Sequence changes in a minibinder directed against Protein PIF

The target is Protein PIF from the scallop family, Pectinidae, or possibly one domain of it. Its binding site consists mainly of two strands and the loops around them.

Target sequence: MDFGKTVFMNIRYKQMDLKIDTEALLYNGDCEEIPTLVVGTKPSGNSFSVKTNTGAFQTAWVPSSVQTSDWRDVTITISNGRLEGQSGINARDIDVSGGIARSHCGIKLGWGKKFKNFVGCIDEVSIYRCIPNTRMALDGSISKSSITI

Starting binder, 64 residues: QNYPLYKIRIKKPLTEDSVIEIIDLGDGVIRLISNGKEAIVRLSEDDEVKTVPVDDVEVKRYNQ

This is the structural model for those sequences.
Amino acid sequence: MDFGKTVFMNIRYKQMDLKIDTEALLYNGDCEEIPTLVVGTKPSGNSFSVKTNTGAFQTAWVPSSVQTSDWRDVTITISNGRLEGQSGINARDIDVSGGIARSHCGIKLGWGKKFKNFVGCIDEVSIYRCIPNTRMALDGSISKSSITI
Amino acid sequence: QNYPLYKIRIKKPLTEDSVIEIIDLGDGVIRLISNGKEAIVRLSEDDEVKTVPVDDVEVKRYNQ
Repeated sequence: MDFGKTVFMNIRYKQMDLKIDTEALLYNGDCEEIPTLVVGTKPSGNSFSVKTNTGAFQTAWVPSSVQTSDWRDVTITISNGRLEGQSGINARDIDVSGGIARSHCGIKLGWGKKFKNFVGCIDEVSIYRCIPNTRMALDGSISKSSITI
Repeated sequence: QNYPLYKIRIKKPLTEDSVIEIIDLGDGVIRLISNGKEAIVRLSEDDEVKTVPVDDVEVKRYNQ
């Protein structure tokens, strides 16, 4: 899936195993040698990774602010040459160069190459090609039912 | 301006054998793949929401 220079994703999930290995919540770019977007989870925190078209694969590690047995909210944001990962109230950001590398593969949820598969519940995943103007409107949307075609 | 590309709800717990794949085919069409089953879904730009017969996955497209 191609995103260009700007992405915002929110994932609400509950991890049901306590393994120390990182499990993949979201993995984009399985047909590439290097994945383009990755969100990982383990009890102690989350990894947030991007491969840009002009840069190396880079990862931000963010400690969790909540217990593994609780529902967790994570956000990956790429905008204005920065990658930000948020895990609950904790956030980290790093500089990145260029746009998100292109991939024609689909986005995968709960699986990643060389990751453990995610075991647990995913309530909702929101994917934007823009930065939403308000967190309150996004939270309201998450609390309402969404239906697919 | 503040539209998600996709909003995805997963009604079943994921197990160590589970994976959900979403492929954007363009023109508001997606392919959903879950546990070896596939569905091709046309997403409306309206707030129309459809249940996909692939592992109780719900997907809604928002305008960009």

The binder's first strand forms backbone hydrogen bonds with target Val125 and Ile127, and its second with target Ile107 and Leu109. Between them, binder Leu14 rests against target Phe118 and Ile122. All structures and binding effects here are computed rather than measured, and may be mistaken. Each mutant is made from, and compared with, the parent sequence, meaning the best design so far.

Should I8K and E58D be adopted, the target is predicted to be held far more weakly, so the parent sequence stays. Binder Ile8 pairs with the backbone of target Val125, while binder Glu58 has no lasting contact. The mutant cannot be placed reliably on the target. A charge in hydrophobic surroundings is a plausible cause, although I8K is not tested alone.

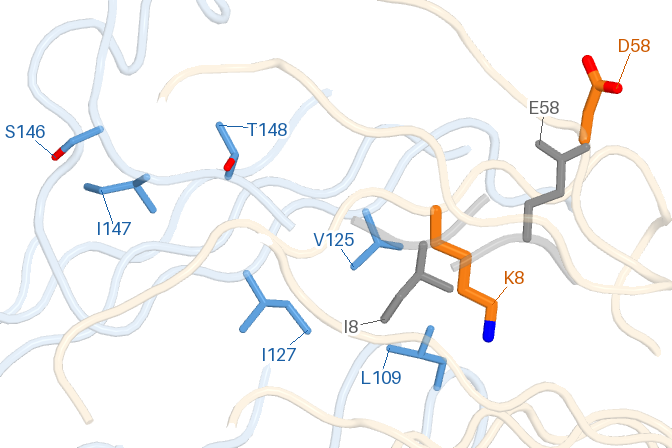
The I8K, E58D mutant, with old side chains gray, new ones orange, and target residues, including Leu109, Val125 and Ile127, blue. Throughout, dashed lines are the polar contacts of just the one model drawn; the text goes by what most predictions agree on, which may be fewer bonds.

If the binder takes on V49S and P53T, its predicted engagement is greatly enhanced, and this mutant becomes the parent sequence. Both positions lie in the fifth strand, without steady target contact before or after. Elsewhere, binder Leu5 gains packing against target Ile127, and binder Ile8 against target Leu109 and Val125, while binder Lys7 loses it against target Glu124. The benefit may be indirect, through better seating of the first strand.

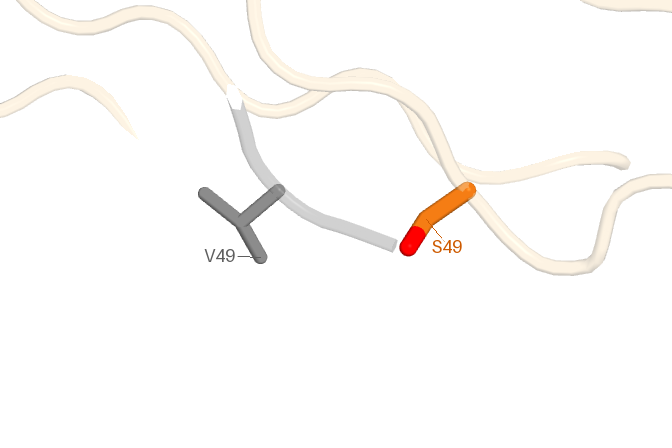
V49S, with the old binder laid onto the new pose and no target residue near enough to draw.

Owing to N2F and Y6I, the modelled complex weakens sharply, and neither is kept. Binder Asn2 hydrogen-bonds to the backbone of target Asn133, whereas phenylalanine finds no stable partner. Binder Tyr6 lies against target Met1 and Ile127, whereas isoleucine keeps only the backbone bond to Ile127. Neighbouring binder Leu5 also loses its backbone bond, suggesting that this end of the strand loosens.

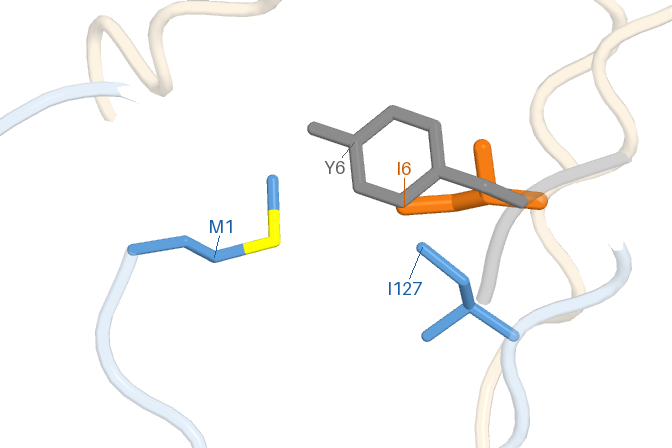
Y6I beside target Met1 and Ile127.

Should I20K and Q64H be adopted, a weaker hold is expected, so both are dropped. In the binder's second strand, Lys20 keeps the backbone pairing with target Leu109 and adds a backbone hydrogen bond to target Trp111, but loses isoleucine's packing against Leu109. That hydrophobic loss may be responsible, since binder residue 64 meets target Arg129 either way.

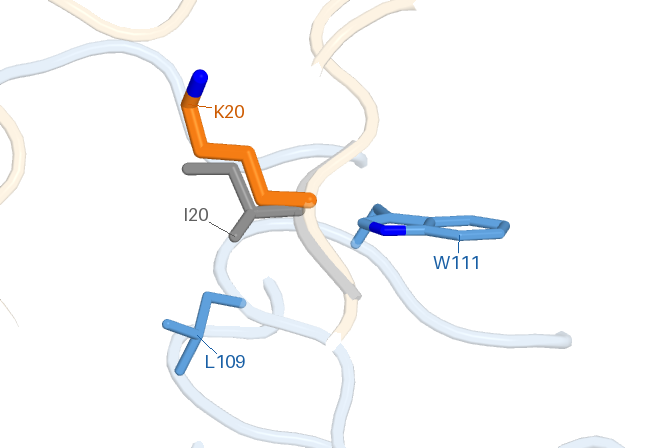
I20K beside target Leu109 and Trp111.

If the binder takes on Y6I and S18N, its computed engagement is severely impaired, and the parent sequence stands. Binder Ile6 retains target Ile127 but no longer reaches Met1, while binder loop residue 18 only grazes the target in either form. Two large losses sharing Y6I suggest that the longer, aromatic tyrosine matters.

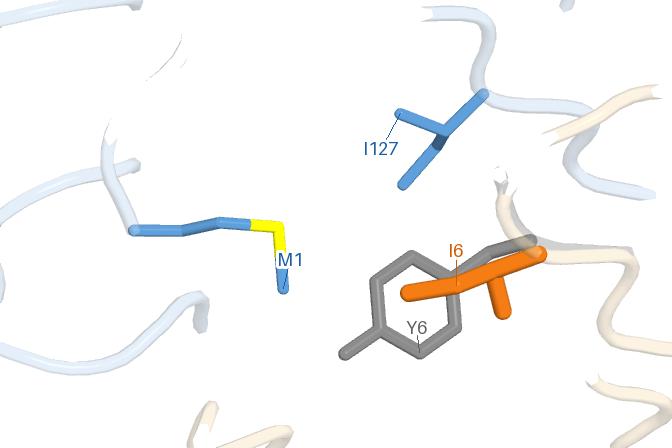
Y6I in this mutant, with target Met1 and Ile127.

With N2L and T15S, the modelled complex stays about as stable as before, and neither is carried forward. Binder Leu2 gives up the hydrogen bond but lies against target Cys130 and Asn133, which may compensate. Binder residue 15 remains at the fringe of the target's Asn117 to Val119 loop.

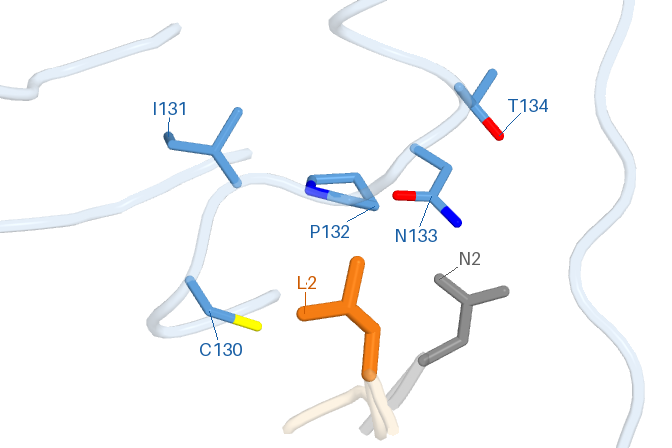
N2L beside target Cys130, Pro132 and Asn133.

Should R9K and I23L be adopted, the target is expected to be held about equally tightly, leaving the parent sequence unchanged. Binder Arg9 forms a salt bridge with target Glu124, whereas lysine simply rests against it, apparently at little cost. Binder residue 23 only brushes target Gly106 in both forms.

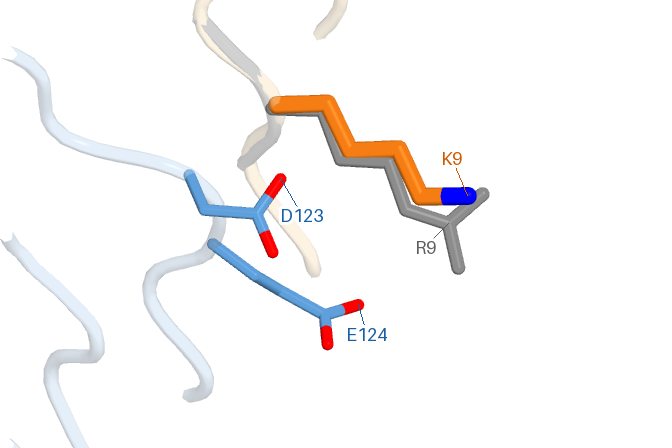
R9K beside target Asp123 and Glu124.

If the binder takes on L14I and K50A, its predicted engagement is greatly impaired, and both are discarded. Binder Ile14 keeps leucine's contacts with target Phe118, Gly120 and Ile122, and binder residue 50 has no steady contact either way. Yet the pose shifts: new backbone bonds form to target Asp123 and Ile147, while binder Ile8 loses its packing against target Leu109 and Val125. Contacts at the mutated positions do not explain the result.

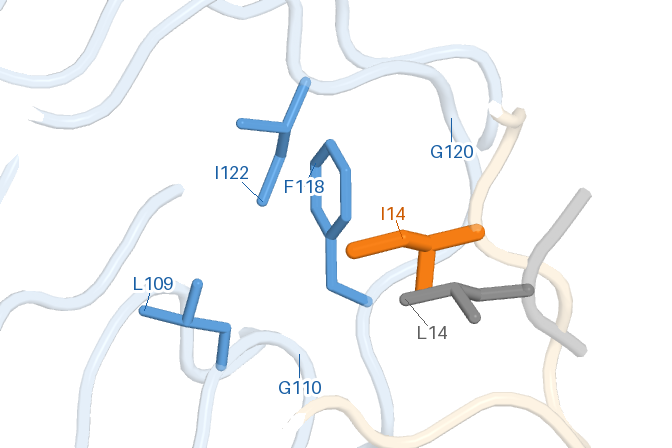
L14I beside target Phe118, Gly120 and Ile122.

Owing to I10Y and L14R, the computed complex weakens markedly, so the parent sequence remains. Binder Ile10 nestles against target Leu109 and Ile122, and binder Leu14 against target Phe118 and Ile122. Their replacements make only backbone hydrogen bonds. This hydrophobic patch probably accommodates a bulky ring or a charge poorly, though the two effects cannot be separated.

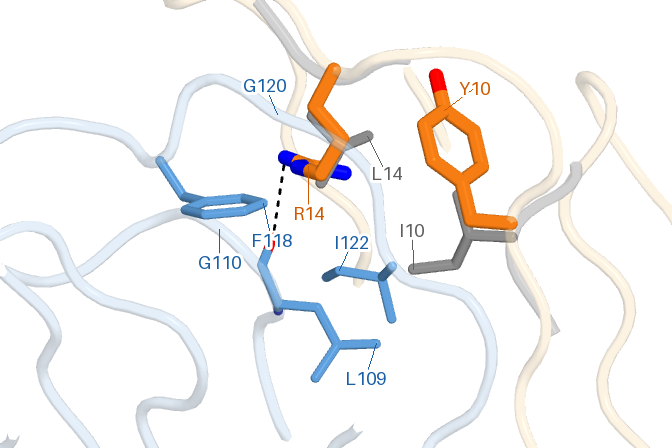
L14R and I10Y beside target Leu109, Phe118 and Ile122.

Should E16H and I23L be adopted, the predicted hold is about as tight, and neither is retained. Binder loop residue 16 trades a salt bridge with target Lys19 for packing against target Val119, perhaps an even exchange, and keeps its backbone bond to target Asn117. Binder Leu23 again scarcely reaches the target.

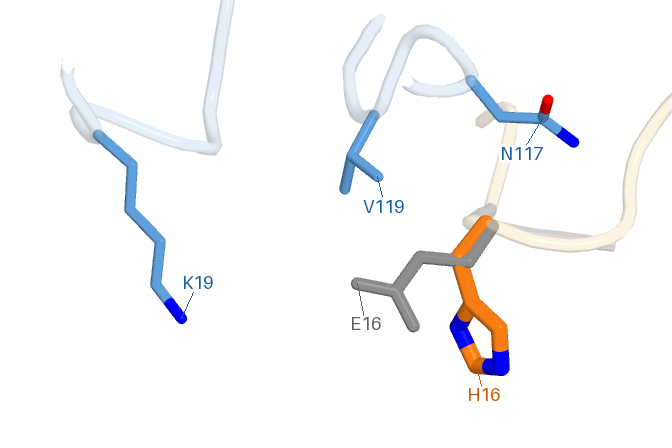
E16H beside target Lys19, Asn117 and Val119.

If the binder takes on Y3K and I10P, its engagement is predicted to be enhanced, and this mutant becomes the parent sequence. Binder residue 3 stays marginal, near target Tyr128 and Cys130. Binder Pro10 keeps contact with target Ile122 but loses Leu109, while binder Arg9 gains packing against target Glu124. Proline may favorably restrict the backbone, but the contacts do not clearly explain the gain, and neither mutation can be credited alone.

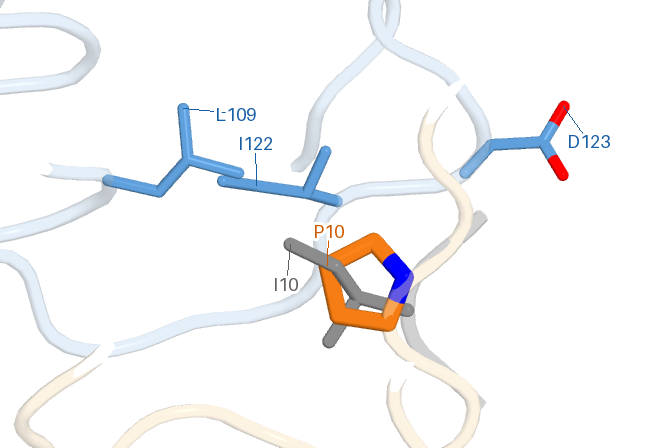
I10P beside target Leu109, Ile122 and Asp123.

Owing to E16L and D24W, the modelled complex weakens, and both are set aside. Binder Leu16 removes a negative charge near target Asp17 and keeps the contacts with target Asn117 and Val119. Binder Trp24 reaches target Met1 and Ile107, where aspartate has no steady partner. These apparent gains may be outweighed in the first strand, where binder Leu5 and Ile8 lose packing against target Ile127 and Leu109, respectively.

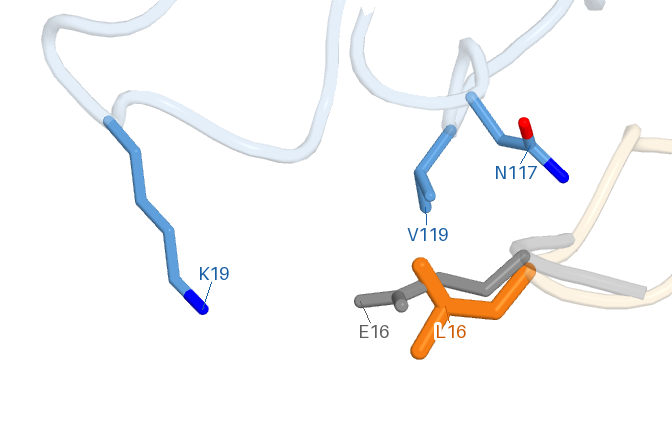
E16L beside target Lys19, Asn117 and Val119.

Should L5D and K7R be adopted, the target is predicted to be held about as firmly, so the parent sequence stays. Binder Asp5 keeps its backbone bond to target Ile127 but exchanges packing there for a salt bridge with target Arg129, which may balance the loss. Binder Arg7 preserves lysine's salt bridge with target Glu124.

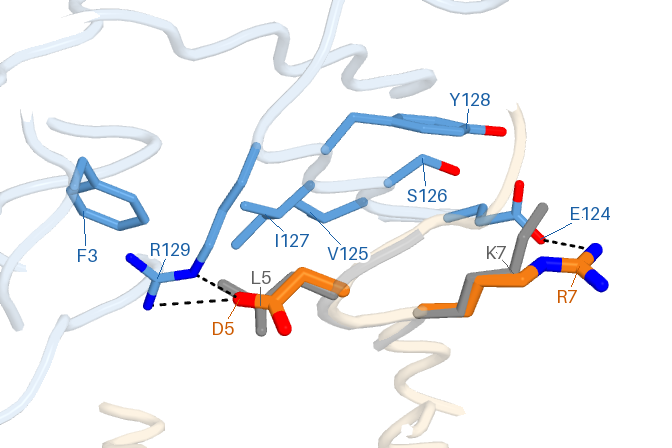
L5D and K7R beside target Glu124, Ile127 and Arg129.

If the binder takes on N2Y and P10W, its expected engagement is severely impaired, and neither is kept. Binder Tyr2 lies against target Pro132 and Asn133 without asparagine's hydrogen bond. Binder Trp10 reaches target Leu109 as well as Ile122, but adjacent binder Arg9 loses a salt bridge with target Asp123. Large rings may disturb the local fit at either position.

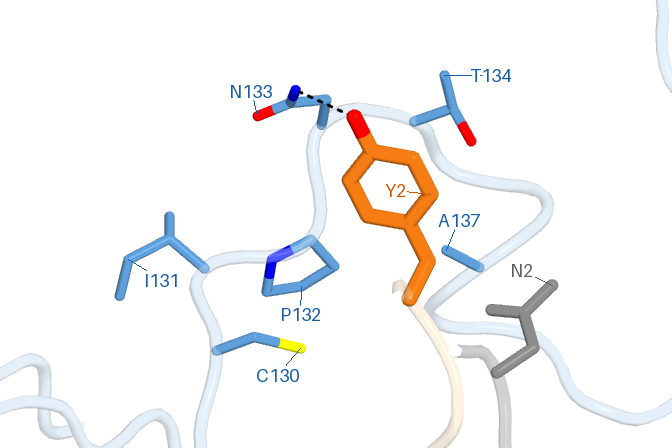
N2Y beside target Cys130, Pro132 and Asn133.

With E21S and I22L, the computed complex holds together much as before, and the parent sequence is retained. Binder Ser21 hydrogen-bonds to target Lys108, replacing glutamate's packing against target Gly106 and Lys108. Binder Leu22 adds contact with target Met1 and keeps the backbone pairing with target Ile107, which may matter more than the exact side chain.

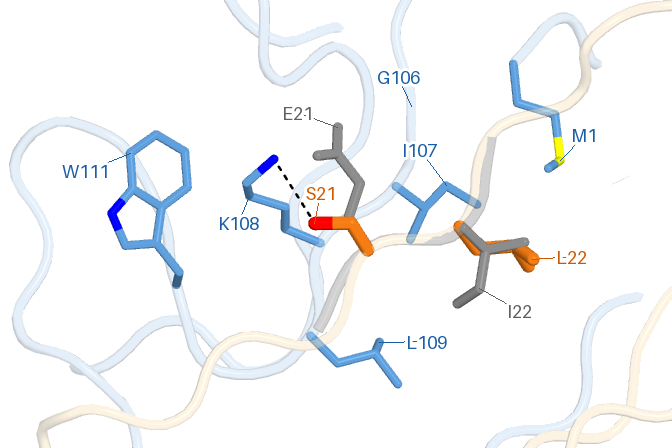
I22L and E21S beside target Met1, Ile107 and Lys108.

Should K7L and L14I be adopted, the predicted hold is about equally tight, and neither is taken up. Binder Leu7 forgoes the salt bridge with target Glu124 and leans on target Ser126, while binder Ile14 again keeps leucine's contacts. Binder Ile8 loses target Leu109, and binder Arg9 its bridge to target Asp123, without evident cost. Since L14I is tolerated here, its earlier setback may reflect K50A or the different parent sequence.

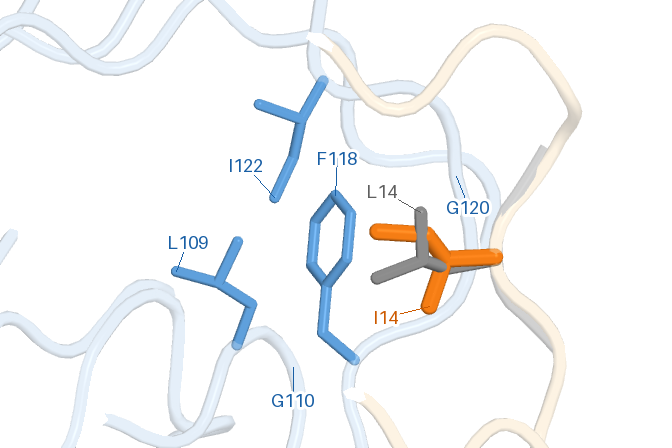
L14I in this mutant, with target Phe118, Gly120 and Ile122.

The best design overall carries Y3K, I10P, V49S and P53T. Its interface is modelled with confidence, and it is predicted to bind far better than the starting binder.

Final sequence: QNKPLYKIRPKKPLTEDSVIEIIDLGDGVIRLISNGKEAIVRLSEDDESKTVTVDDVEVKRYNQ

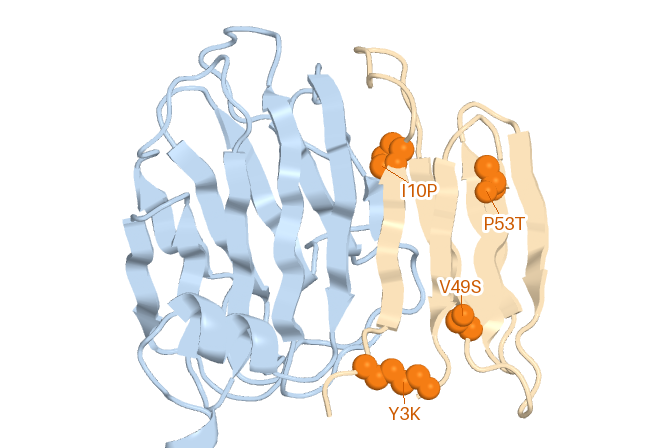
The final complex, with the target pale blue, the binder pale orange and side chains that differ from the start as orange spheres.

The predictions favor a binder that pairs its backbone with both target strands and covers their hydrophobic side chains. In the binder, this means tyrosine at position 6 against target Met1 and Ile127, isoleucine at 8 and 20 around target Leu109, and a compact nonpolar residue at 10 and an aliphatic one at 14 beside target Ile122. Binder Pro10 with Lys3 is favored, as is Ser49 with Thr53 outside the interface. Basic residues at binder positions 7 and 9 complement target Asp123 and Glu124, although individual salt bridges appear dispensable.

Because the mutations come in pairs, the cautions are inferences. The predictions disfavor positive charges at binder positions 8, 14 and 20, aromatic rings at 2 and 10, isoleucine at 6, and the combinations E16L with D24W and L14I with K50A.